# Reading a minibinder interface on structural protein P5

The surface of structural protein P5 covered by this helical minibinder combined a helical stretch rich in positively charged side chains with loops that offered aromatic rings and hydrogen-bonding groups.

Target sequence: MTRPARGIRNNNPGNIDYNKANNWKGQLPHDPSIEPRFCRFESPAYGIRALMALLRTYQRKYGLKTVSGLIDRWAPTNENNTRAYINGVAKELGVSPTDVISLYDKATTIKLAKAIIRHENGSQPYDEATFEKAWGLL

Starting binder: DKLLRRFTRKNVKLLKAEGKAKTVDEYVVLIMKKIEKAHPMNDDESHQVESKVLKFVRETLAELQ

The two are predicted to dock like this:
């Protein structure tokens, strides 16, 4: 029997790092004895909301318009892992890694979030209603 | 909200006249850069402003069609 992935346990399936400068909607108080690195959220909808919101921030601040650009910013430090990650996400969206995508399109954003969650956690356990709720919280 | 709506509407019209933006995404990004330069915000604060800017960009572009 396996433990749920760290991001699933934290209701933070994008594995968003804790940053004392941020106060995400639905973020639980930082408690290093529970989780020293990543944010914890009160529900999955809030964690997914934060993921979606942060993607838009990355696009705006760093000019990242493509799956390749966004995932490279999101990826772990291992460069070989990043390429496979990018290709997997792009395949799930049905685009090339270099196609320009819109993070203000609901269907695209939800598909991207689902793909990121699957790659970050090894699974995507959330139902469509959870993504709809997250989108409405934006 | 009233001030943000007016600022956004003004900048959409300006950017359109100058040909500096074509898509909703481009308008939002350029307008948010101006706002963030004048008013530093954390990630969630800037996202909340962006959601309103997006709404106002869409409203203004629809009005201009």
């Amino acid at each position: 029997m396996t433990r749920p992935a760290r991001g699933i346990r934290n209701n933070n399936p994008g594995n968003i790092d804790y940053n004392k400068a941020n106060n995400w909607k639905g973020q639980l108080p930082h408690d290093p004895s529970i989780e020293p690195r990543f944010c914890r959220f009160e529900s999955p909808a809030y964690g997914i909301r934060a993921l979606m919101a942060l993607l838009r921030t990355y696009q705006r601040k760093y000019g990242l318009k493509t799956v390749s650009g966004l995932i490279d910013r999101w990826a772990p430090t291992n460069e070989n892992n990043t390429r496979a990650y990018i290709n997997g996400v792009a395949k799930e969206l049905g685009v090339s890694p270099t196609d320009v995508i819109s993070l203000y399109d609901k269907a695209t954003t939800i598909k991207l979030a689902k793909a990121i969650i699957r790659h970050e956690n090894g699974s995507q356990p959330y139902d469509e209603a959870t993504f709809e709720k997250a989108w409405g919280l934006l | 909200d009233k001030l943000l709506r007016r600022f956004t509407r003004k900048n959409v019209k300006l950017l359109k006249a100058e040909g500096k933006a074509k898509t909703v995404d481009e308008y939002v990004v350029l307008i948010m850069k101006k706002i963030e330069k004048a008013h530093p915000m954390n990630d969630d604060e800037s996202h909340q402003v962006e959601s309103k800017v997006l709404k106002f960009v869409r409203e203004t572009l629809a009005e201009l069609q």

The target's helical stretch presented Arg49, Ala53, Arg56, Arg60 and Lys61. One target loop carried Asn22 and Trp24, and another carried Ser102 and Tyr104. The binder met them with its second and third helices and the connecting loop. All structures, and all judgments of whether binding rose, fell or held, were computed rather than measured.

## 1. p.Asp43Leu

Binder Asp43, at the start of helix 3, lay against target Asn22 and Trp24, hydrogen-bonded to Asn22 and formed a salt bridge with Lys61. With p.Asp43Leu, the binder was expected to bind more tightly, and this variant became the current lead.

Leucine gave up the side-chain hydrogen bond and salt bridge but kept the packing and a backbone hydrogen bond to target Asn22. A nonpolar side chain probably suited the spot beside the tryptophan ring, since partly burying a carboxylate is costly.

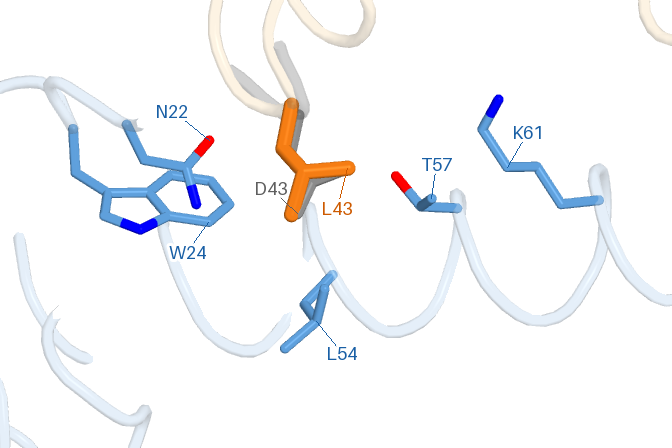
Binder p.Asp43Leu, with the old side chain in gray, the new one in orange, and target residues including Asn22, Trp24 and Lys61 in blue. Here and below, any dashes link polar atoms that lie close in one sampled model; the text counts only contacts that most of the models share.

## 2. p.Ser51Leu

Binder Ser51, in helix 3, only grazed target Arg56 and Leu138. In the p.Ser51Leu variant, predicted recognition of the target was far poorer than in the current lead.

No reliable bound arrangement emerged, so new contacts could not be read. The position may have lacked room for leucine.

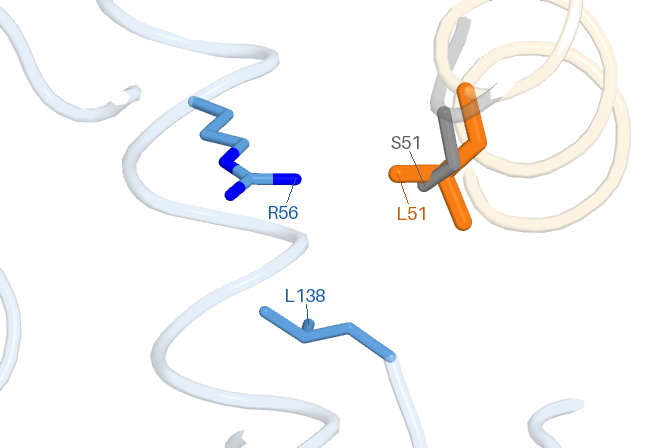
Binder p.Ser51Leu beside target Arg56 and Leu138.

## 3. p.Asp25Pro, p.Asn42Tyr and p.Glu50Lys

Binder Asp25, in helix 2, contacted target Ser102 and Tyr104, while Asn42, in the binder's loop, hydrogen-bonded to the backbone of target Ala21. Binder Glu50, in helix 3, engaged target Arg60 and Tyr104. Together, the substitutions were a large predicted loss for binding.

The variant could not be placed with confidence. Lysine may have repelled target Arg60, and proline removed a hydrogen-bonding side chain, but neither effect was isolated.

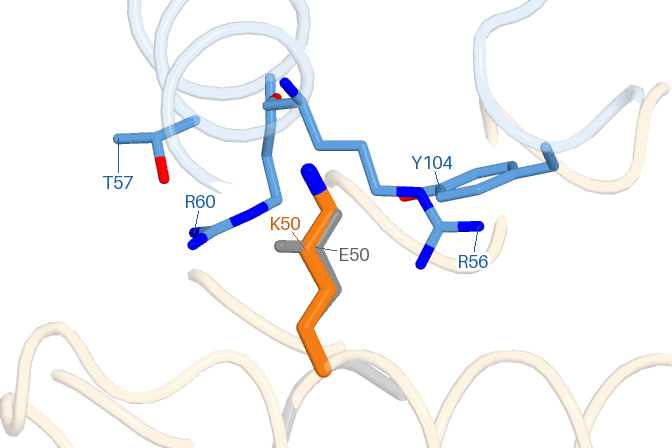
Binder p.Glu50Lys, laid onto the earlier design's pose, near target Arg56, Arg60 and Tyr104.

## 4. p.Val28Met

Binder Val28, in helix 2, rested against target Tyr104. With p.Val28Met on the binder, modelled affinity roughly matched the current lead, so valine stayed.

Methionine touched the same ring. Nearby contacts were gained while hydrogen bonds to target Ala21 and Asn22 disappeared, and these shifts may have cancelled out.

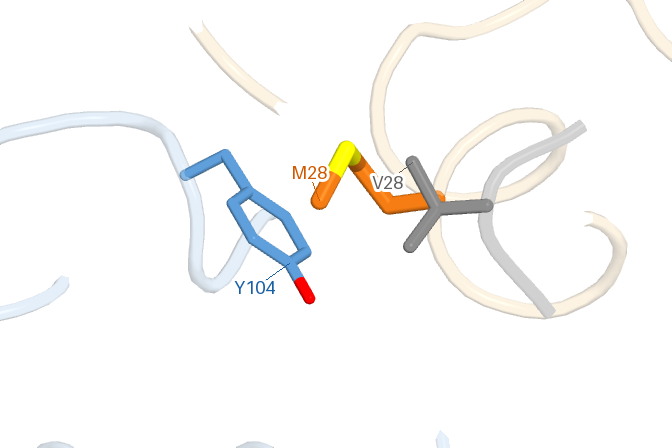
Binder p.Val28Met beside target Tyr104.

## 5. p.Asp25Tyr, p.Glu36Tyr and p.His47Glu

Binder Asp25 hydrogen-bonded to target Ser102, and binder Glu36, also in helix 2, paired with target Arg60 and Lys61. Binder His47, in helix 3, touched target Ala53 and Leu138. Once the substitutions were made, the computed interaction was severely undermined.

The bound geometry was uncertain. Lost salt bridges or added bulk could have contributed.

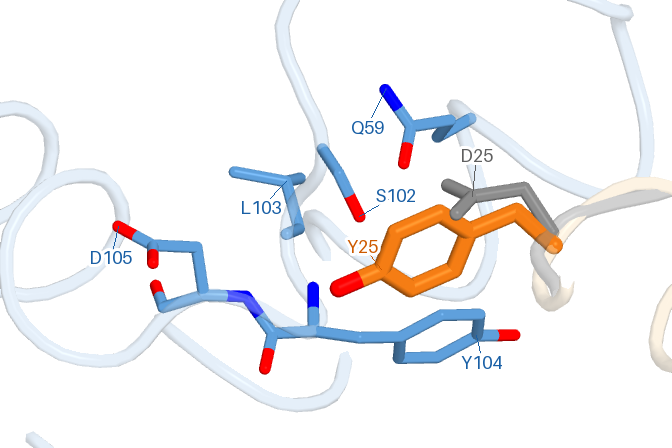
Binder p.Asp25Tyr, laid onto the earlier design's pose, near target Gln59, Ser102 and Tyr104.

## 6. p.His47Thr

Binder His47 leaned on target Ala53 and Leu138. When p.His47Thr was assessed, the verdict was a large predicted gain, and it joined p.Asp43Leu in the current lead.

Threonine touched only target Ala53, but target Arg56 now packed against binder Glu50 and hydrogen-bonded to binder Ser51. The smaller side chain probably let helix 3 settle more snugly.

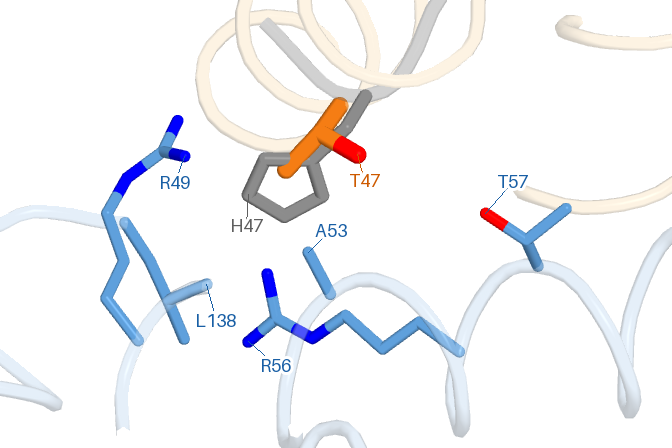
Binder p.His47Thr among target Ala53, Arg56 and Leu138.

## 7. p.Asp25Asn, p.Asn42Ser and p.Leu54Val

Binder Asp25 and Leu54, the latter in helix 3, both touched target Tyr104, while binder Asn42 bonded to target Ala21. With these substitutions, the binder was expected to bind far less tightly.

Binder Asn25 and Val54 still reached the tyrosine, and Asn25 added a hydrogen bond to target Gln59. However, binder Ser42 scarcely reached target Ala21, and binder Leu43 lost its backbone bond to target Asn22. A looser hold on that loop was one possible cause.

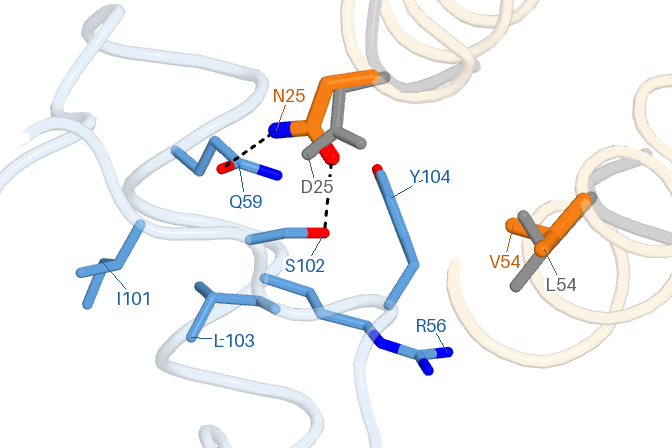
Binder p.Asp25Asn and p.Leu54Val near target Gln59, Ser102 and Tyr104.

## 8. p.Asp44Trp, p.Ser46Gln and p.Thr47Phe

In helix 3, binder Asp44 contacted target Trp24, Lys25 and Arg49, binder Ser46 hydrogen-bonded to target Arg60, and binder Thr47 touched target Ala53. In this variant, predicted recognition was much poorer than in the current lead.

No dependable complex was obtained. Phenylalanine may have crowded the space that threonine suited, while tryptophan removed a favorable charge.

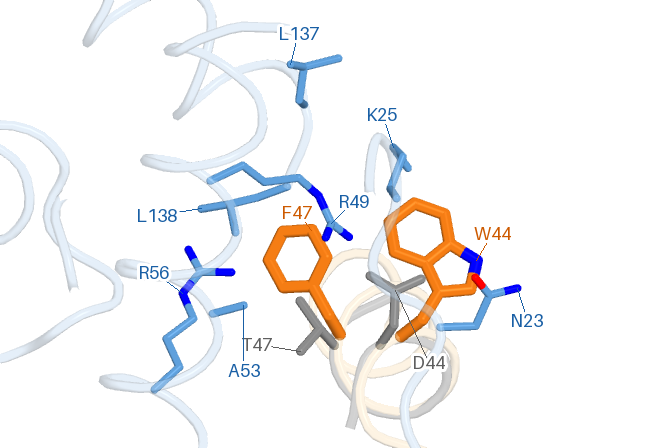
Binder p.Asp44Trp and p.Thr47Phe, laid onto the earlier design's pose, near target Lys25, Arg49 and Ala53.

## 9. p.Asp44Tyr, p.Thr47Tyr and p.Ser51Trp

Binder Asp44, Thr47 and Ser51 met target Arg49, Ala53 and Arg56, respectively. The combination was a heavy loss for computed binding.

The binder's placement was unresolved. Three aromatic rings along one helical face plausibly held it away from the target.

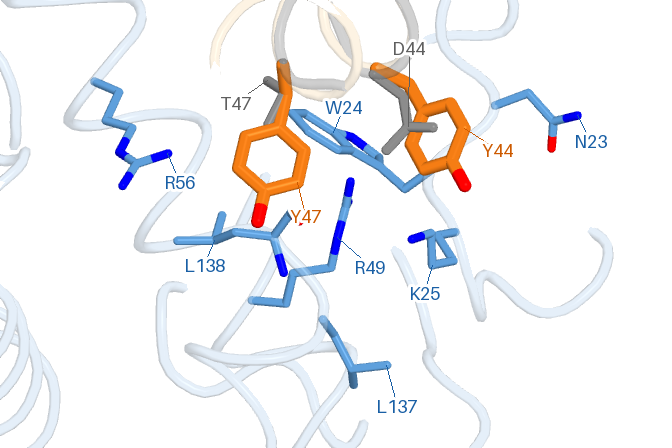
Binder p.Asp44Tyr and p.Thr47Tyr, laid onto the earlier design's pose, near target Trp24, Arg49 and Arg56.

## 10. p.Val28Tyr, p.Asp44Trp and p.Thr47Ile

Binder Val28, Asp44 and Thr47 contacted target Tyr104, Arg49 and Ala53, respectively. With these substitutions on the binder, predicted affinity fell sharply relative to the current lead.

No trustworthy contacts could be assigned. Every replacement was larger and the acid facing target Arg49 was gone, so either size or charge could have mattered.

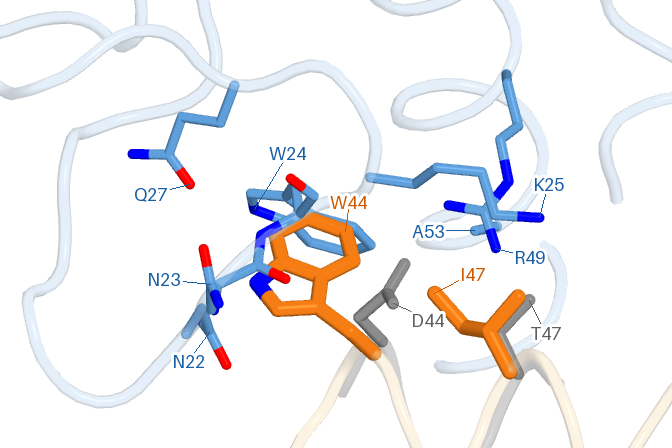
Binder p.Asp44Trp and p.Thr47Ile, laid onto the earlier design's pose, near target Trp24, Arg49 and Ala53.

## 11. p.Val28Arg, p.Leu43Pro and p.Arg58Lys

Binder Val28 touched target Tyr104, whose backbone hydrogen-bonded to Arg58 in binder helix 3. Binder Leu43 sat against target Asn22 and Trp24. Once all three were replaced, the modelled interaction was greatly weakened.

No convincing binding mode appeared. Proline lacks an amide hydrogen and may have broken the backbone bond to target Asn22, though it was not tested alone.

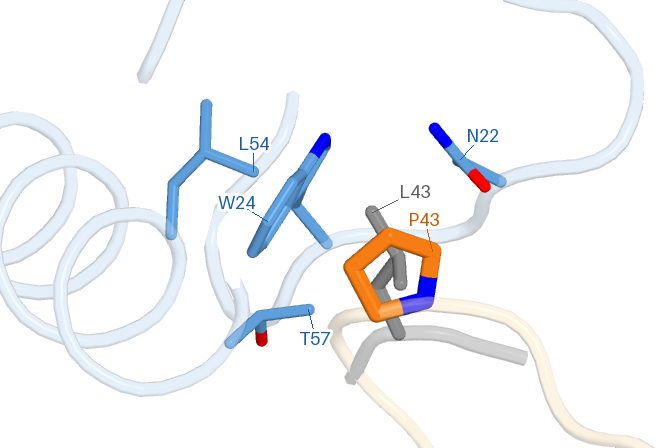
Binder p.Leu43Pro beside target Asn22 and Trp24.

## 12. p.Asp44Glu

Binder Asp44 touched target Trp24, hydrogen-bonded to the backbone of target Lys25 and formed a salt bridge with target Arg49. The computed verdict on p.Asp44Glu was roughly neutral, and the current lead kept aspartate.

Glutamate preserved those interactions and added packing against target Asn23 and Lys25, while binder Ser51 lost its bond to target Arg56. Retaining the charge probably made the extra length tolerable.

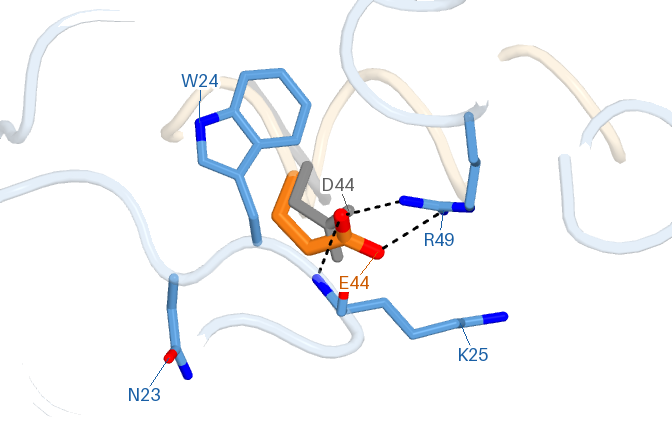
Binder p.Asp44Glu among target Asn23, Trp24, Lys25 and Arg49.

## 13. p.Ser46Ala

Binder Ser46 hydrogen-bonded to target Arg60. With p.Ser46Ala, the binder was expected to bind about as tightly, and the substitution was not carried forward.

Alanine made only glancing contact with that arginine, and several other contacts shifted. The hydrogen bond seemed dispensable, perhaps because binder Glu36 and Glu50 already held the same residue.

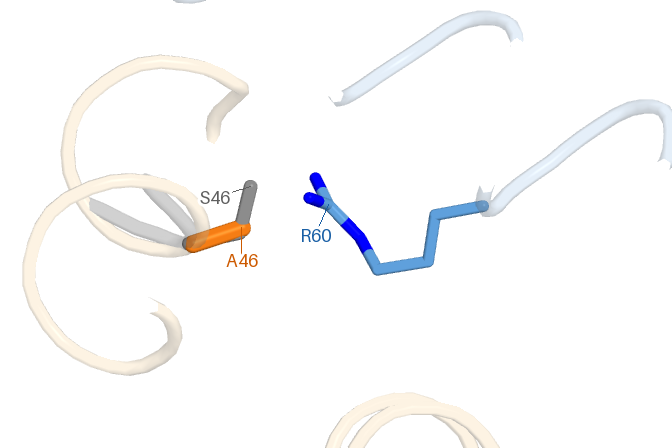
Binder p.Ser46Ala beside target Arg60.

## 14. p.Asp25Ile, p.Ser46Asp and p.Leu54Ala

Binder Asp25 and Ser46 hydrogen-bonded to target Ser102 and Arg60, respectively, and binder Leu54 lay against target Tyr104. In this variant, modelled recognition fell far below that of the current lead.

The complex was too uncertain to interpret. Losing a hydrogen bond and nonpolar cover around the target's tyrosine loop may have contributed.

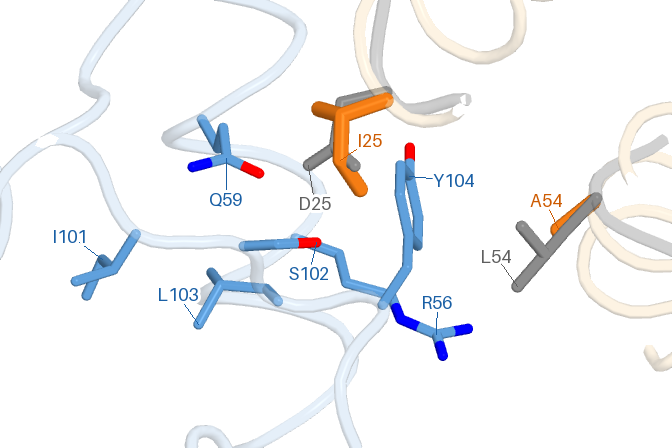
Binder p.Asp25Ile and p.Leu54Ala, laid onto the earlier design's pose, near target Ser102 and Tyr104.

## 15. p.Val28Trp, p.Val29Tyr and p.Asp44His

In helix 2, binder Val28 and Val29 touched target Tyr104 and Arg60, respectively, while binder Asp44 paired with target Arg49 from helix 3. These substitutions were a major predicted loss for binding.

No credible placement was found. Large rings may have overfilled the valines' spaces, and histidine could not supply a negative charge.

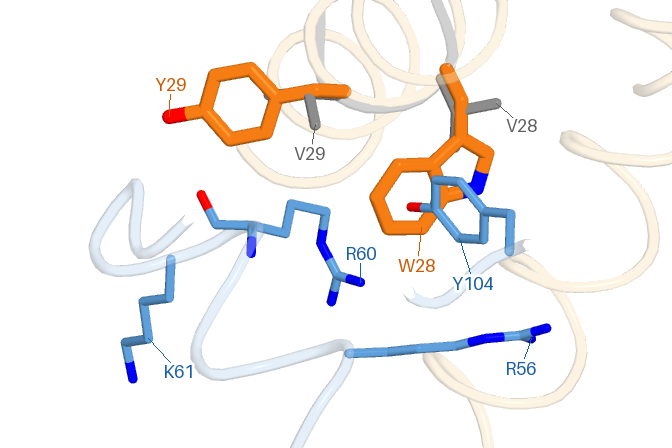
Binder p.Val28Trp and p.Val29Tyr, laid onto the earlier design's pose, near target Arg60 and Tyr104.

## 16. p.Lys33Asp, p.Asn42Tyr and p.Ser51Trp

Binder Lys33, in helix 2, had no consistent target partner, whereas binder Asn42 and Ser51 hydrogen-bonded to target Ala21 and Arg56, respectively. With this set on the binder, computed affinity dropped steeply relative to the current lead.

The new contacts remained unknown. Crowding at binder position 51 would fit the result for p.Ser51Leu, although the other substitutions could also have mattered.

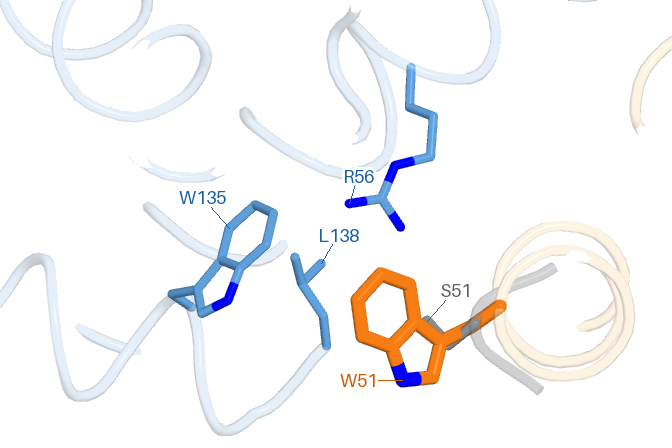
Binder p.Ser51Trp near target Arg56, Trp135 and Leu138.

## 17. p.Lys33Tyr, p.Asp44Glu and p.Ser46Gln

Binder Lys33 made no lasting target contact, binder Asp44 engaged target Trp24, Lys25 and Arg49, and binder Ser46 bonded to target Arg60. Once the substitutions were made, the predicted interaction was strengthened, and all three entered the current lead.

Binder Glu44 again added packing against target Asn23 and Lys25, binder Gln46 kept the bond to target Arg60, and binder Tyr33 found no steady partner. Since p.Asp44Glu alone had been about neutral, the contacts did not explain the gain, and no single substitution could be credited.

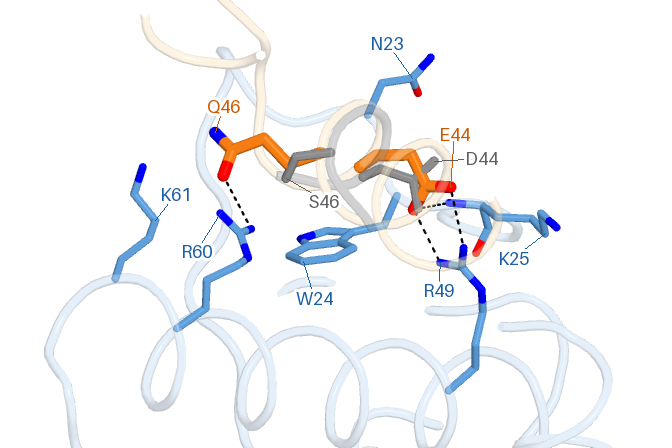
Binder p.Asp44Glu and p.Ser46Gln near target Asn23, Lys25, Arg49 and Arg60.

## What the target wanted from a binder

The best design overall came from trial 17 and carried p.Lys33Tyr, p.Asp43Leu, p.Asp44Glu, p.Ser46Gln and p.His47Thr. It was predicted to bind far better than the starting binder, with a confidently modelled interface.

Final binder: DKLLRRFTRKNVKLLKAEGKAKTVDEYVVLIMYKIEKAHPMNLEEQTQVESKVLKFVRETLAELQ

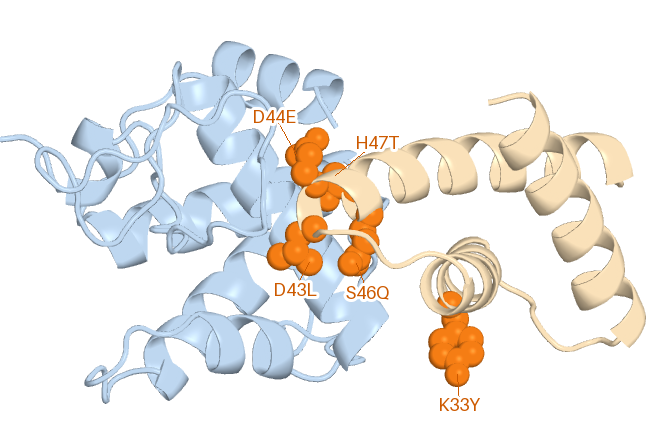
The whole final complex, with the target pale blue, the binder pale orange and side chains that differ from the start as orange spheres.

The predictions most clearly favored nonpolar leucine at binder position 43, against target Asn22 and Trp24, and compact threonine at binder position 47, over target Ala53. Either acid served at binder position 44, facing target Arg49. Binder position 46 accepted serine, alanine or, in combination, glutamine.

The favored designs also retained binder Glu36 and Glu50 opposite the target's basic stretch, binder Val29 and Met32 against target Arg60, and binder Asn42 bonded to target Ala21. Around target Tyr104, the binder supplied nonpolar Val28 and Leu54 and hydrogen-bonding Asp25 and Arg58. Most of these were never tested singly.

The predictions disfavored bulk at binder position 51. They also went against combinations that put aromatic rings at binder positions 25, 28, 29, 42, 44 or 47, introduced proline into the contacting helices, or removed acids facing the target's arginines.